The target is ribosome maturation factor RimM from Blochmanniella floridana.

Target sequence: MKVIVINSTPINPIVIGRIKGAYGILGWVKILSFTEKIEDIFVYNPWFIFFRSKWKVIKLEYWRLMNNKNYIVKFFNVSDRNHAMALSQHNLVVESIQFPKLYNKDEYYWKDIIGCKIMTINGKCLGRVISIIDTKAHDILVVRSEEYGFTKYVDCLIPFILKKIIKDVDLIKNIVVVDWEIYKF

Starting minibinder: DPDFERVMQILQAQLLRAAEAYRRAVARGDEARAAELGGGGILQHLLDYTQIFVDAFPERDRARRREAQ

In silico complex, binder last:
């Protein structure tokens, strides 16, 4: 029998915020937004939460600015402080398709770049992106490849500088083409 | 702080591996490989690129981070 996945697992989930705790006695919660503009979190619908080992859709009813930096949220069917407290520290998640596509090829989400295979302009595979470091000046890709020595990995750094270093980003194939050299030793 | 340390660890490991490869090439008399790795070659290229990554961090962040400005 096929399980109908109406209120369950988000496809390619992305964490967009976190519940900080209860606010008051009527089921409101405080949230921390991870979106670039704090209010952009409210553009996305539906929200998912991984609660007690299951994904659930959590429906937003109301929200308001409590002070100049804090938002409080009222979820459907969360009507008292005890229920609100049980949600504390849980991540708020959306599906990747809910994010706007980049209109400019010069802007990419980290979630789309992490895991990509790095290929040189000569067709050589340098490894896969395992993380990204934000340095204020530009992002740095940490690229991991397997080296000689069976269980060892070699990490290298590639500056994420579009057009000069990053020549192409194919998010359908999960390939990033770079003008960069890694030297075998 | 932790990000800078991670960057430096990766760069240092890369430089050390390149230097070891150079030493091995010289020891076995492989002049073509030694020239490829040595001064003006791969090692110089790696040193130049080290500066790119170090410059991505403010000088004060290279030593430690400060909360107050």
């Amino acid at each position: 029998m096929k399980v109908i996945v109406i209120n369950s697992t988000p496809i390619n989930p992305i964490v967009i915020g976190r519940i900080k705790g209860a606010y008051g006695i009527l089921g409101w919660v405080k949230i921390l937004s991870f979106t670039e503009k704090i209010e952009d979190i409210f553009v996305y619908n539906p929200w998912f939460i991984f609660f007690r080992s299951k994904w659930k859709v959590i429906k937003l009813e109301y929200w308001r600015l409590m002070n100049n930096k804090n938002y409080i949220v009222k979820f459907f069917n969360v009507s008292d402080r005890n229920h609100a407290m049980a949600l504390s520290q849980h991540n708020l998640v959306v599906e990747s398709i809910q994010f706007p596509k980049l209109y400019n090829k010069d802007e990419y989400y980290w979630k789309d770049i992490i895991g990509c295979k790095i290929m040189t302009i000569n067709g050589k595979c340098l490894g896969r992106v395992i993380s990204i470091i934000d340095t204020k000046a530009h992002d740095i890709l940490v690229v991991r490849s397997e080296e000689y020595g069976f269980t060892k990995y070699v990490d290298c750094l590639i500056p994420f500088i579009l057009k000069k270093i990053i020549k192409d980003v194919d998010l359908i194939k999960n390939i990033v083409v770079v003008d960069w050299e890694i030297y075998k030793f | 702080d932790p990000d800078f340390e991670r960057v430096m660890q990766i760069l240092q490991a890369q430089l050390l591996r390149a230097a070891e490869a150079y030493r091995r090439a010289v020891a076995r008399g492989d002049e073509a490989r030694a020239a490829e790795l040595g001064g003006g070659g791969i090692l110089q290229h790696l040193l130049d690129y080290t500066q790119i990554f170090v410059d991505a961090f403010p000088e004060r962040d290279r030593a430690r981070r400060r909360e107050a400005q």

All structures and binding effects described here are inferred by computation, not observed in experiments.

The likely effect of Y49R, the first variant, is stronger binding than the starting design. Tyr49, in the binder's third helix, packs against the target's Trp180. Arginine keeps that contact, adds packing against Glu181 and hydrogen-bonds to its backbone, while the binder's Arg17 loses touch with the target's Val154 and Phe185. A long, flexible side chain with a polar tip may suit this loop better than a rigid ring. This variant becomes the reference, the best design so far, on which the next is built.

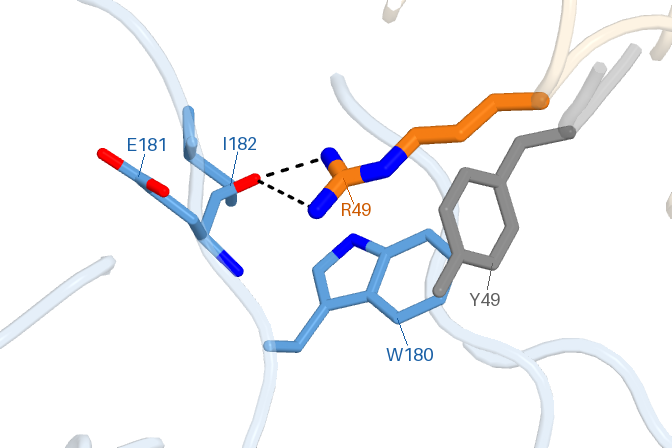
Y49R beside the target's Trp180, Glu181 and Ile182, with the old side chain in gray, the new one in orange and target residues in blue. Only one of the repeated predictions is pictured each time, with dashes for its possible hydrogen bonds; the text goes by what most predictions agree on, which may be fewer bonds.

If R62D is made, binding is likely to be comparable to the reference. Neither arginine nor aspartate at this third-helix position makes steady contact with the target, which probably explains why even a charge reversal goes unnoticed. Arg62 stays.

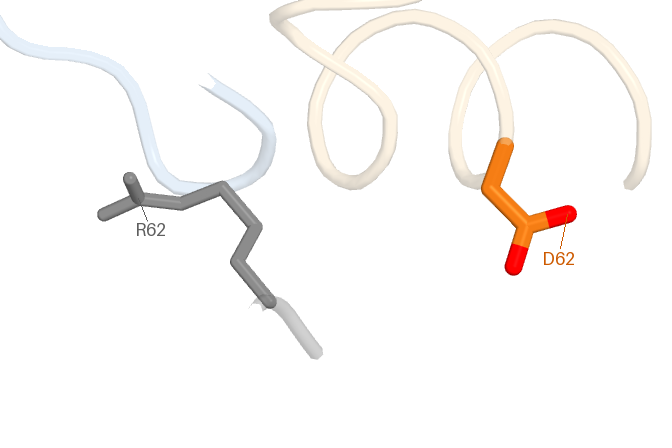
R62D, with the old binder overlaid on the new pose and no target residue near enough to draw.

Introducing F53L should make binding weaker. Phe53, on the third helix, lies against a hydrophobic patch formed by the target's Ile140, Leu157, Ile158, Pro159 and Trp180. Leucine no longer reaches Ile158 or Trp180. It is still hydrophobic, but presumably fills the space less well than a broad aromatic ring, so Phe53 is retained.

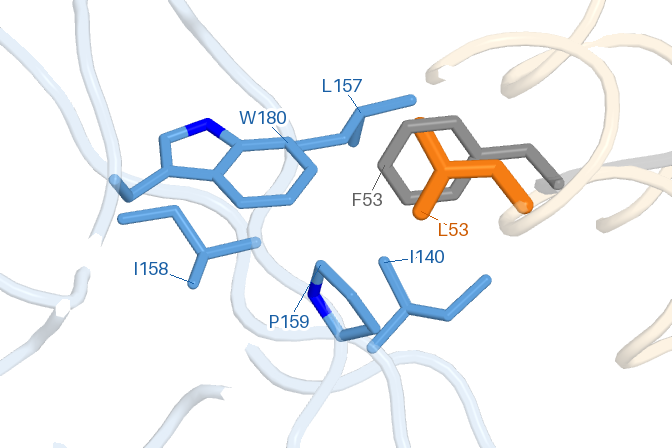
F53L among the target's Ile140, Leu157, Ile158, Pro159 and Trp180.

H45I, R49Y and Q69M together: a worse binder, by prediction. The binder's His45 packs against and hydrogen-bonds to the target's Tyr183, whereas isoleucine makes no steady contact. Tyrosine at 49 keeps Trp180 but gives up Glu181, and the binder's terminal residue 69 has no steady partner in either form. The pose also shifts, and the binder's Leu46 leaves Tyr183. Undoing Y49R plausibly contributes, but the substitutions cannot be judged separately here. None is kept.

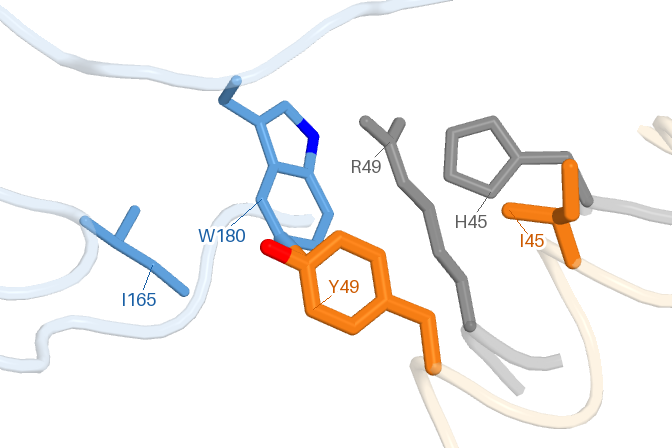
R49Y and H45I near the target's Ile165 and Trp180, with the old binder overlaid on the new pose.

In a word, the prediction for R64K is neutral. One positive side chain replaces another late in the third helix, and neither holds a steady contact with the target. The reference is unchanged.

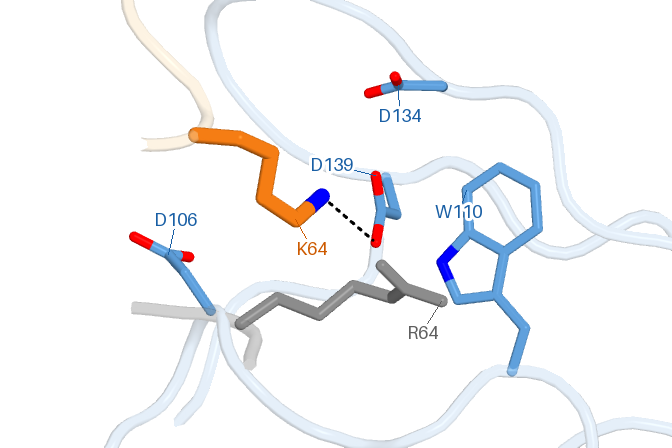
R64K with the target's Asp106, Trp110, Asp134 and Asp139, the old binder overlaid on the new pose.

Now, when it comes to R49E, predicted binding stays about where it was. Glutamate still packs against the target's Trp180, but loses both the packing and the backbone hydrogen bond with Glu181. Neither that bond nor a positive charge therefore seems essential. What arginine and glutamate share is a flexible stem and a charged tip, which may be what this site prefers to tyrosine. Arg49 remains.

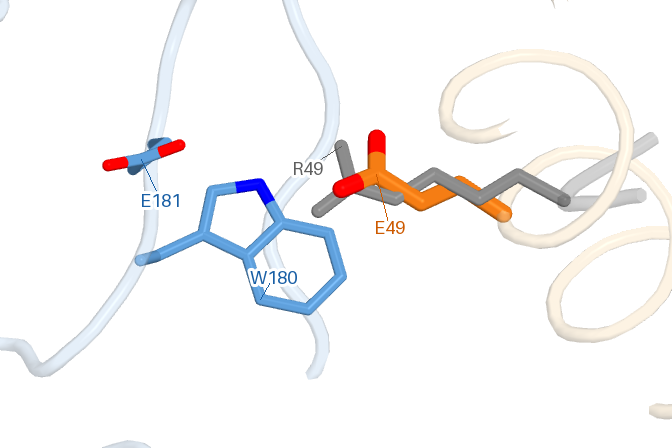
R49E beside the target's Trp180 and Glu181, with the old binder overlaid on the new pose.

The likely effect of R62F is that binding gets neither stronger nor weaker. Like aspartate before it, phenylalanine finds no steady partner on the target, and a hydrophobic ring presumably offers little without a surface to cover. It is not adopted.

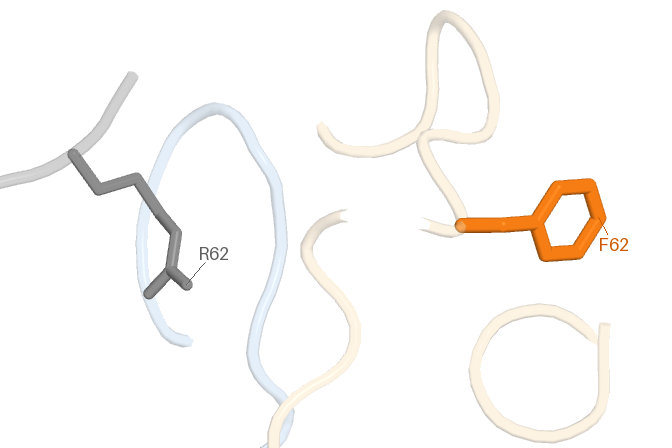
R62F, with the old binder overlaid on the new pose and no target residue within drawing range.

If I52F is made, binding is likely to be better. Ile52, in the third helix, has no steady target contact, but phenylalanine reaches the target's His138 and Pro159. Aromatic rings pack well against proline, and the added reach probably accounts for the gain. It comes even though the binder's Phe53 loses Ile158 and Ala56 loses a backbone hydrogen bond with the target's Thr135. This variant is the new reference.

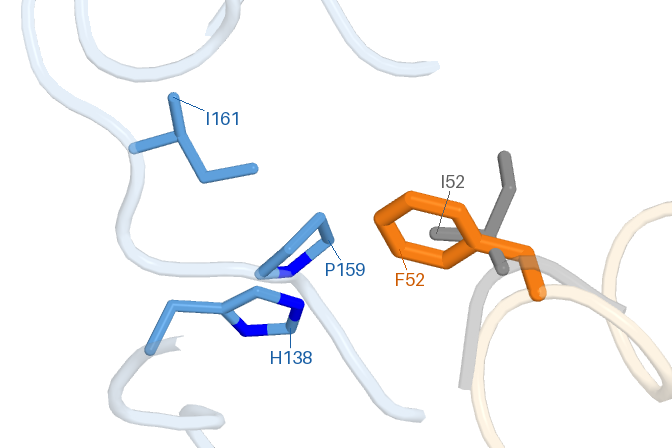
I52F near the target's His138, Pro159 and Ile161.

Adding H45Y to the binder should weaken binding. Tyrosine still packs against the target's Tyr183, but histidine's hydrogen bond is gone. As in the variant containing H45I, the pose shifts and the binder's Leu46 comes away from Tyr183. The larger ring may fit poorly enough to disturb its neighbour's packing. His45 is retained.

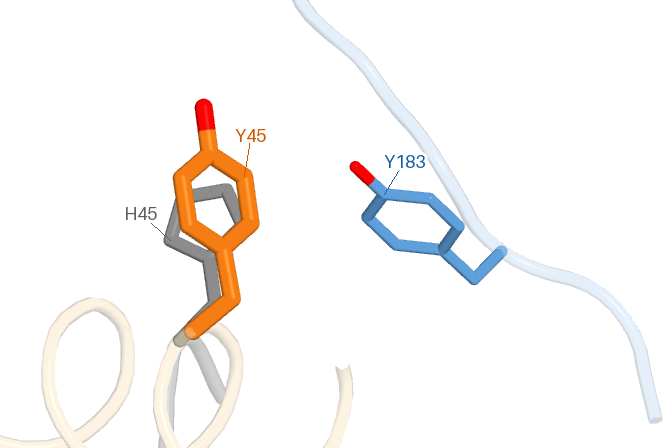
H45Y beside the target's Tyr183.

Q9R, L16E and A56L together: a better binder, by prediction. Positions 9 and 16, in the first helix, make no steady target contact before or after. In the third helix, Ala56 touches only the target's Thr135, while leucine also reaches Ile140; the binder's Phe52 meanwhile loses His138. Extra hydrophobic packing at 56 is a plausible explanation, though no variant tests it alone. All three substitutions enter the reference.

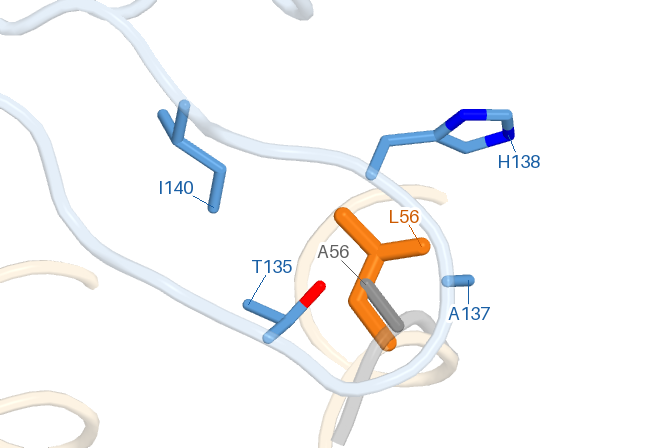
A56L with the target's Thr135, Ala137, His138 and Ile140.

Taken as a set, R6V, R33E and F53I are predicted to be, in a word, worse. The binder's Arg6, in the first helix, hydrogen-bonds to the target's Ser131 and packs on Val142, whereas valine only grazes Ile133. Glutamate at 33, in the second helix, loses arginine's hydrogen bond to the backbone of the target's Lys184. Isoleucine at 53 keeps Leu157 but gives up Ile140, Pro159 and Trp180.

New contacts do not make up the difference: the binder's Val7 meets Ile133, Phe52 meets Ile161, and Leu56 forms a backbone hydrogen bond with Thr135. The lost packing at 53 echoes F53L, but any of the substitutions could contribute. The reference stands.

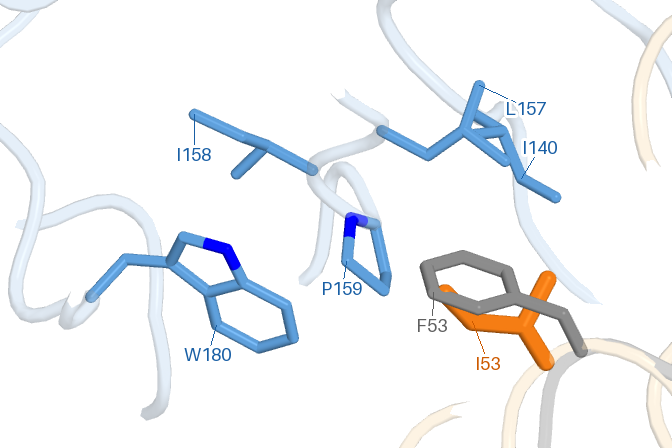
F53I among the target's Ile140, Leu157, Ile158, Pro159 and Trp180.

Now, with R6L, H45T and P58R, predicted binding gets better. Leucine at 6 gives up the target's Ser131 and Val142 and merely brushes Ile133. The small threonine at 45 packs against Tyr183 without a hydrogen bond. Neither proline nor arginine at 58 contacts the target steadily.

The gains appear along the third helix, where the binder's Phe57 packs against Ile133, Arg60 meets Thr135 and Glu67 forms a salt bridge with Lys136, although Phe53 loses Trp180. Proline disrupts helical backbone hydrogen bonding, so replacing it may let this stretch settle against the target, but its effect is not isolated. The hydrogen bonds of Arg6 and His45 seem dispensable in this combination. All three substitutions are carried forward.

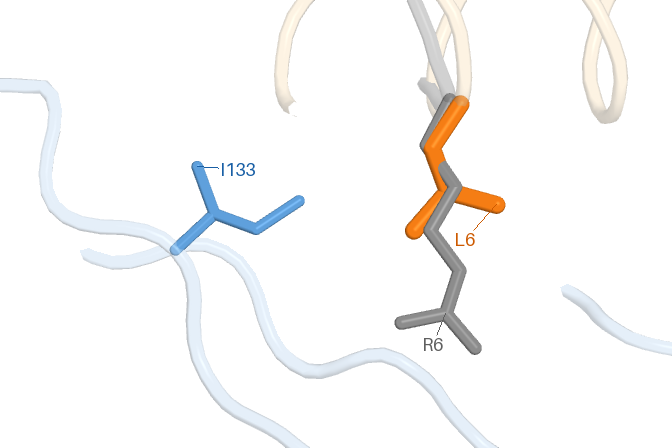
R6L near the target's Ile133, with the old binder overlaid on the new pose.

The likely effect of A19T is little change in binding. Neither residue at this first-helix position has a steady target contact, so the added hydroxyl has no evident partner there. Ala19 stays.

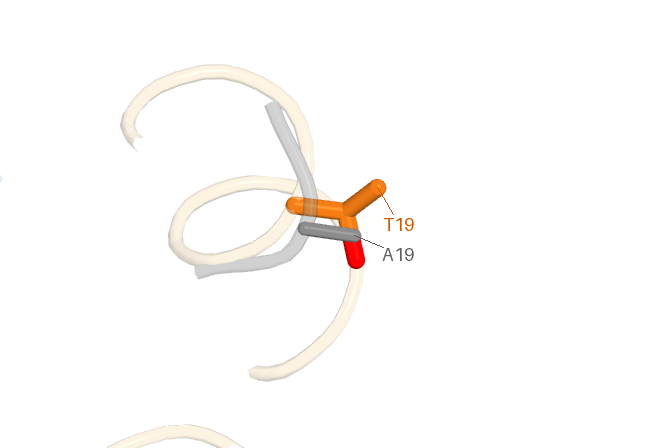
A19T, with no target residue close enough to show.

If R17M is made, binding is likely to be comparable. Arginine and methionine both pack against the target's Phe185 from the first helix, suggesting that the long nonpolar stem matters more than the charge. The reference keeps Arg17.

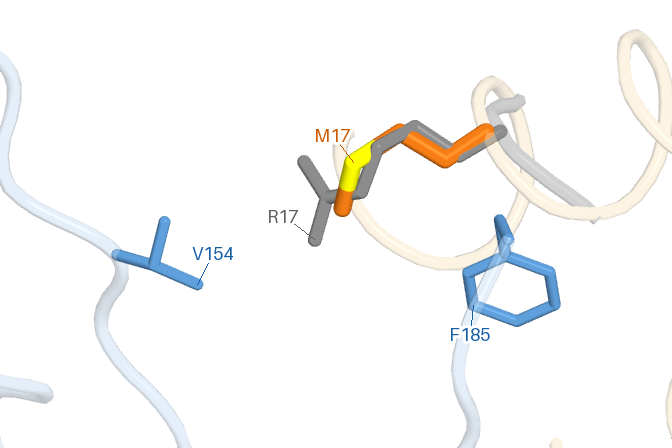
R17M beside the target's Val154 and Phe185.

Introducing F52V should make binding weaker. The binder's Phe52 packs against the target's Pro159, while valine, like the original isoleucine, makes no steady contact. Both branched side chains appear too short to bridge the gap, and Phe52 is kept.

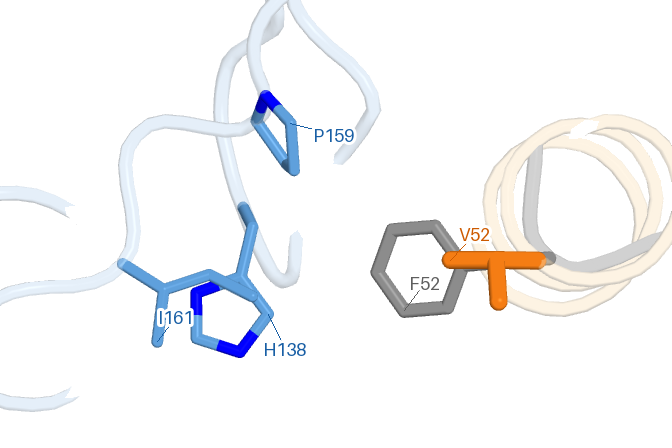
F52V near the target's His138, Pro159 and Ile161.

The best design overall is thus the reference established by R6L, H45T and P58R, which also carries Y49R, I52F, Q9R, L16E and A56L. It is predicted to bind far better than the starting design, with a confidently modelled interface.

Final minibinder: DPDFELVMRILQAQLERAAEAYRRAVARGDEARAAELGGGGILQTLLDRTQFFVDLFRERDRARRREAQ

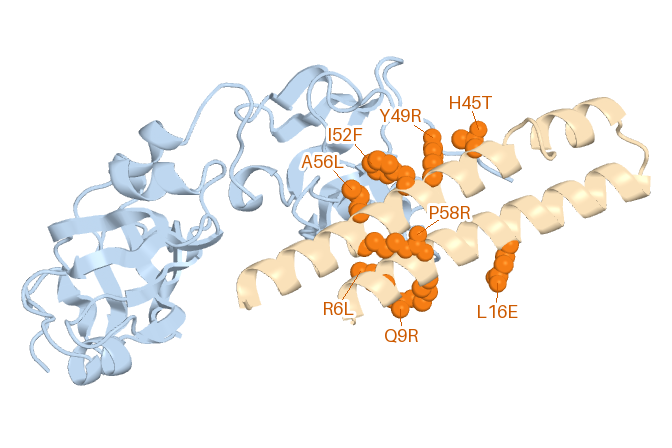
The final complex, with the target in pale blue, the binder in pale orange and side chains that differ from the start as orange spheres.

The predictions favor a binder that covers the target's hydrophobic surface around Ile140, Leu157 and Pro159. The clearest preferences are for large aromatic side chains at binder positions 52 and 53, with Leu56 and Phe57 extending the packing toward Thr135. Position 49 appears to suit a flexible, charged side chain against Trp180. Near Tyr183, the best design pairs a small threonine at 45 with Leu46, and it has no proline at 58, though both features arrived in a combined variant.

Other modelled contacts are worth preserving, although mostly untested individually. The binder's Val7, Ile10 and Leu11 cover the target's Leu157, while Ala18, Ala21, Leu37, Ile42 and a long side chain at 17 surround Phe185. Arg33 and Glu67 supply polar links to the target's Lys184 backbone and Lys136, respectively.

The predictions argue against smaller aliphatic residues at 52 or 53, tyrosine at 45 or 49, and changes that pull Leu46 away from Tyr183. They show little to gain from the substitutions tried at 19, 62 and 64, none of which steadily touches the target.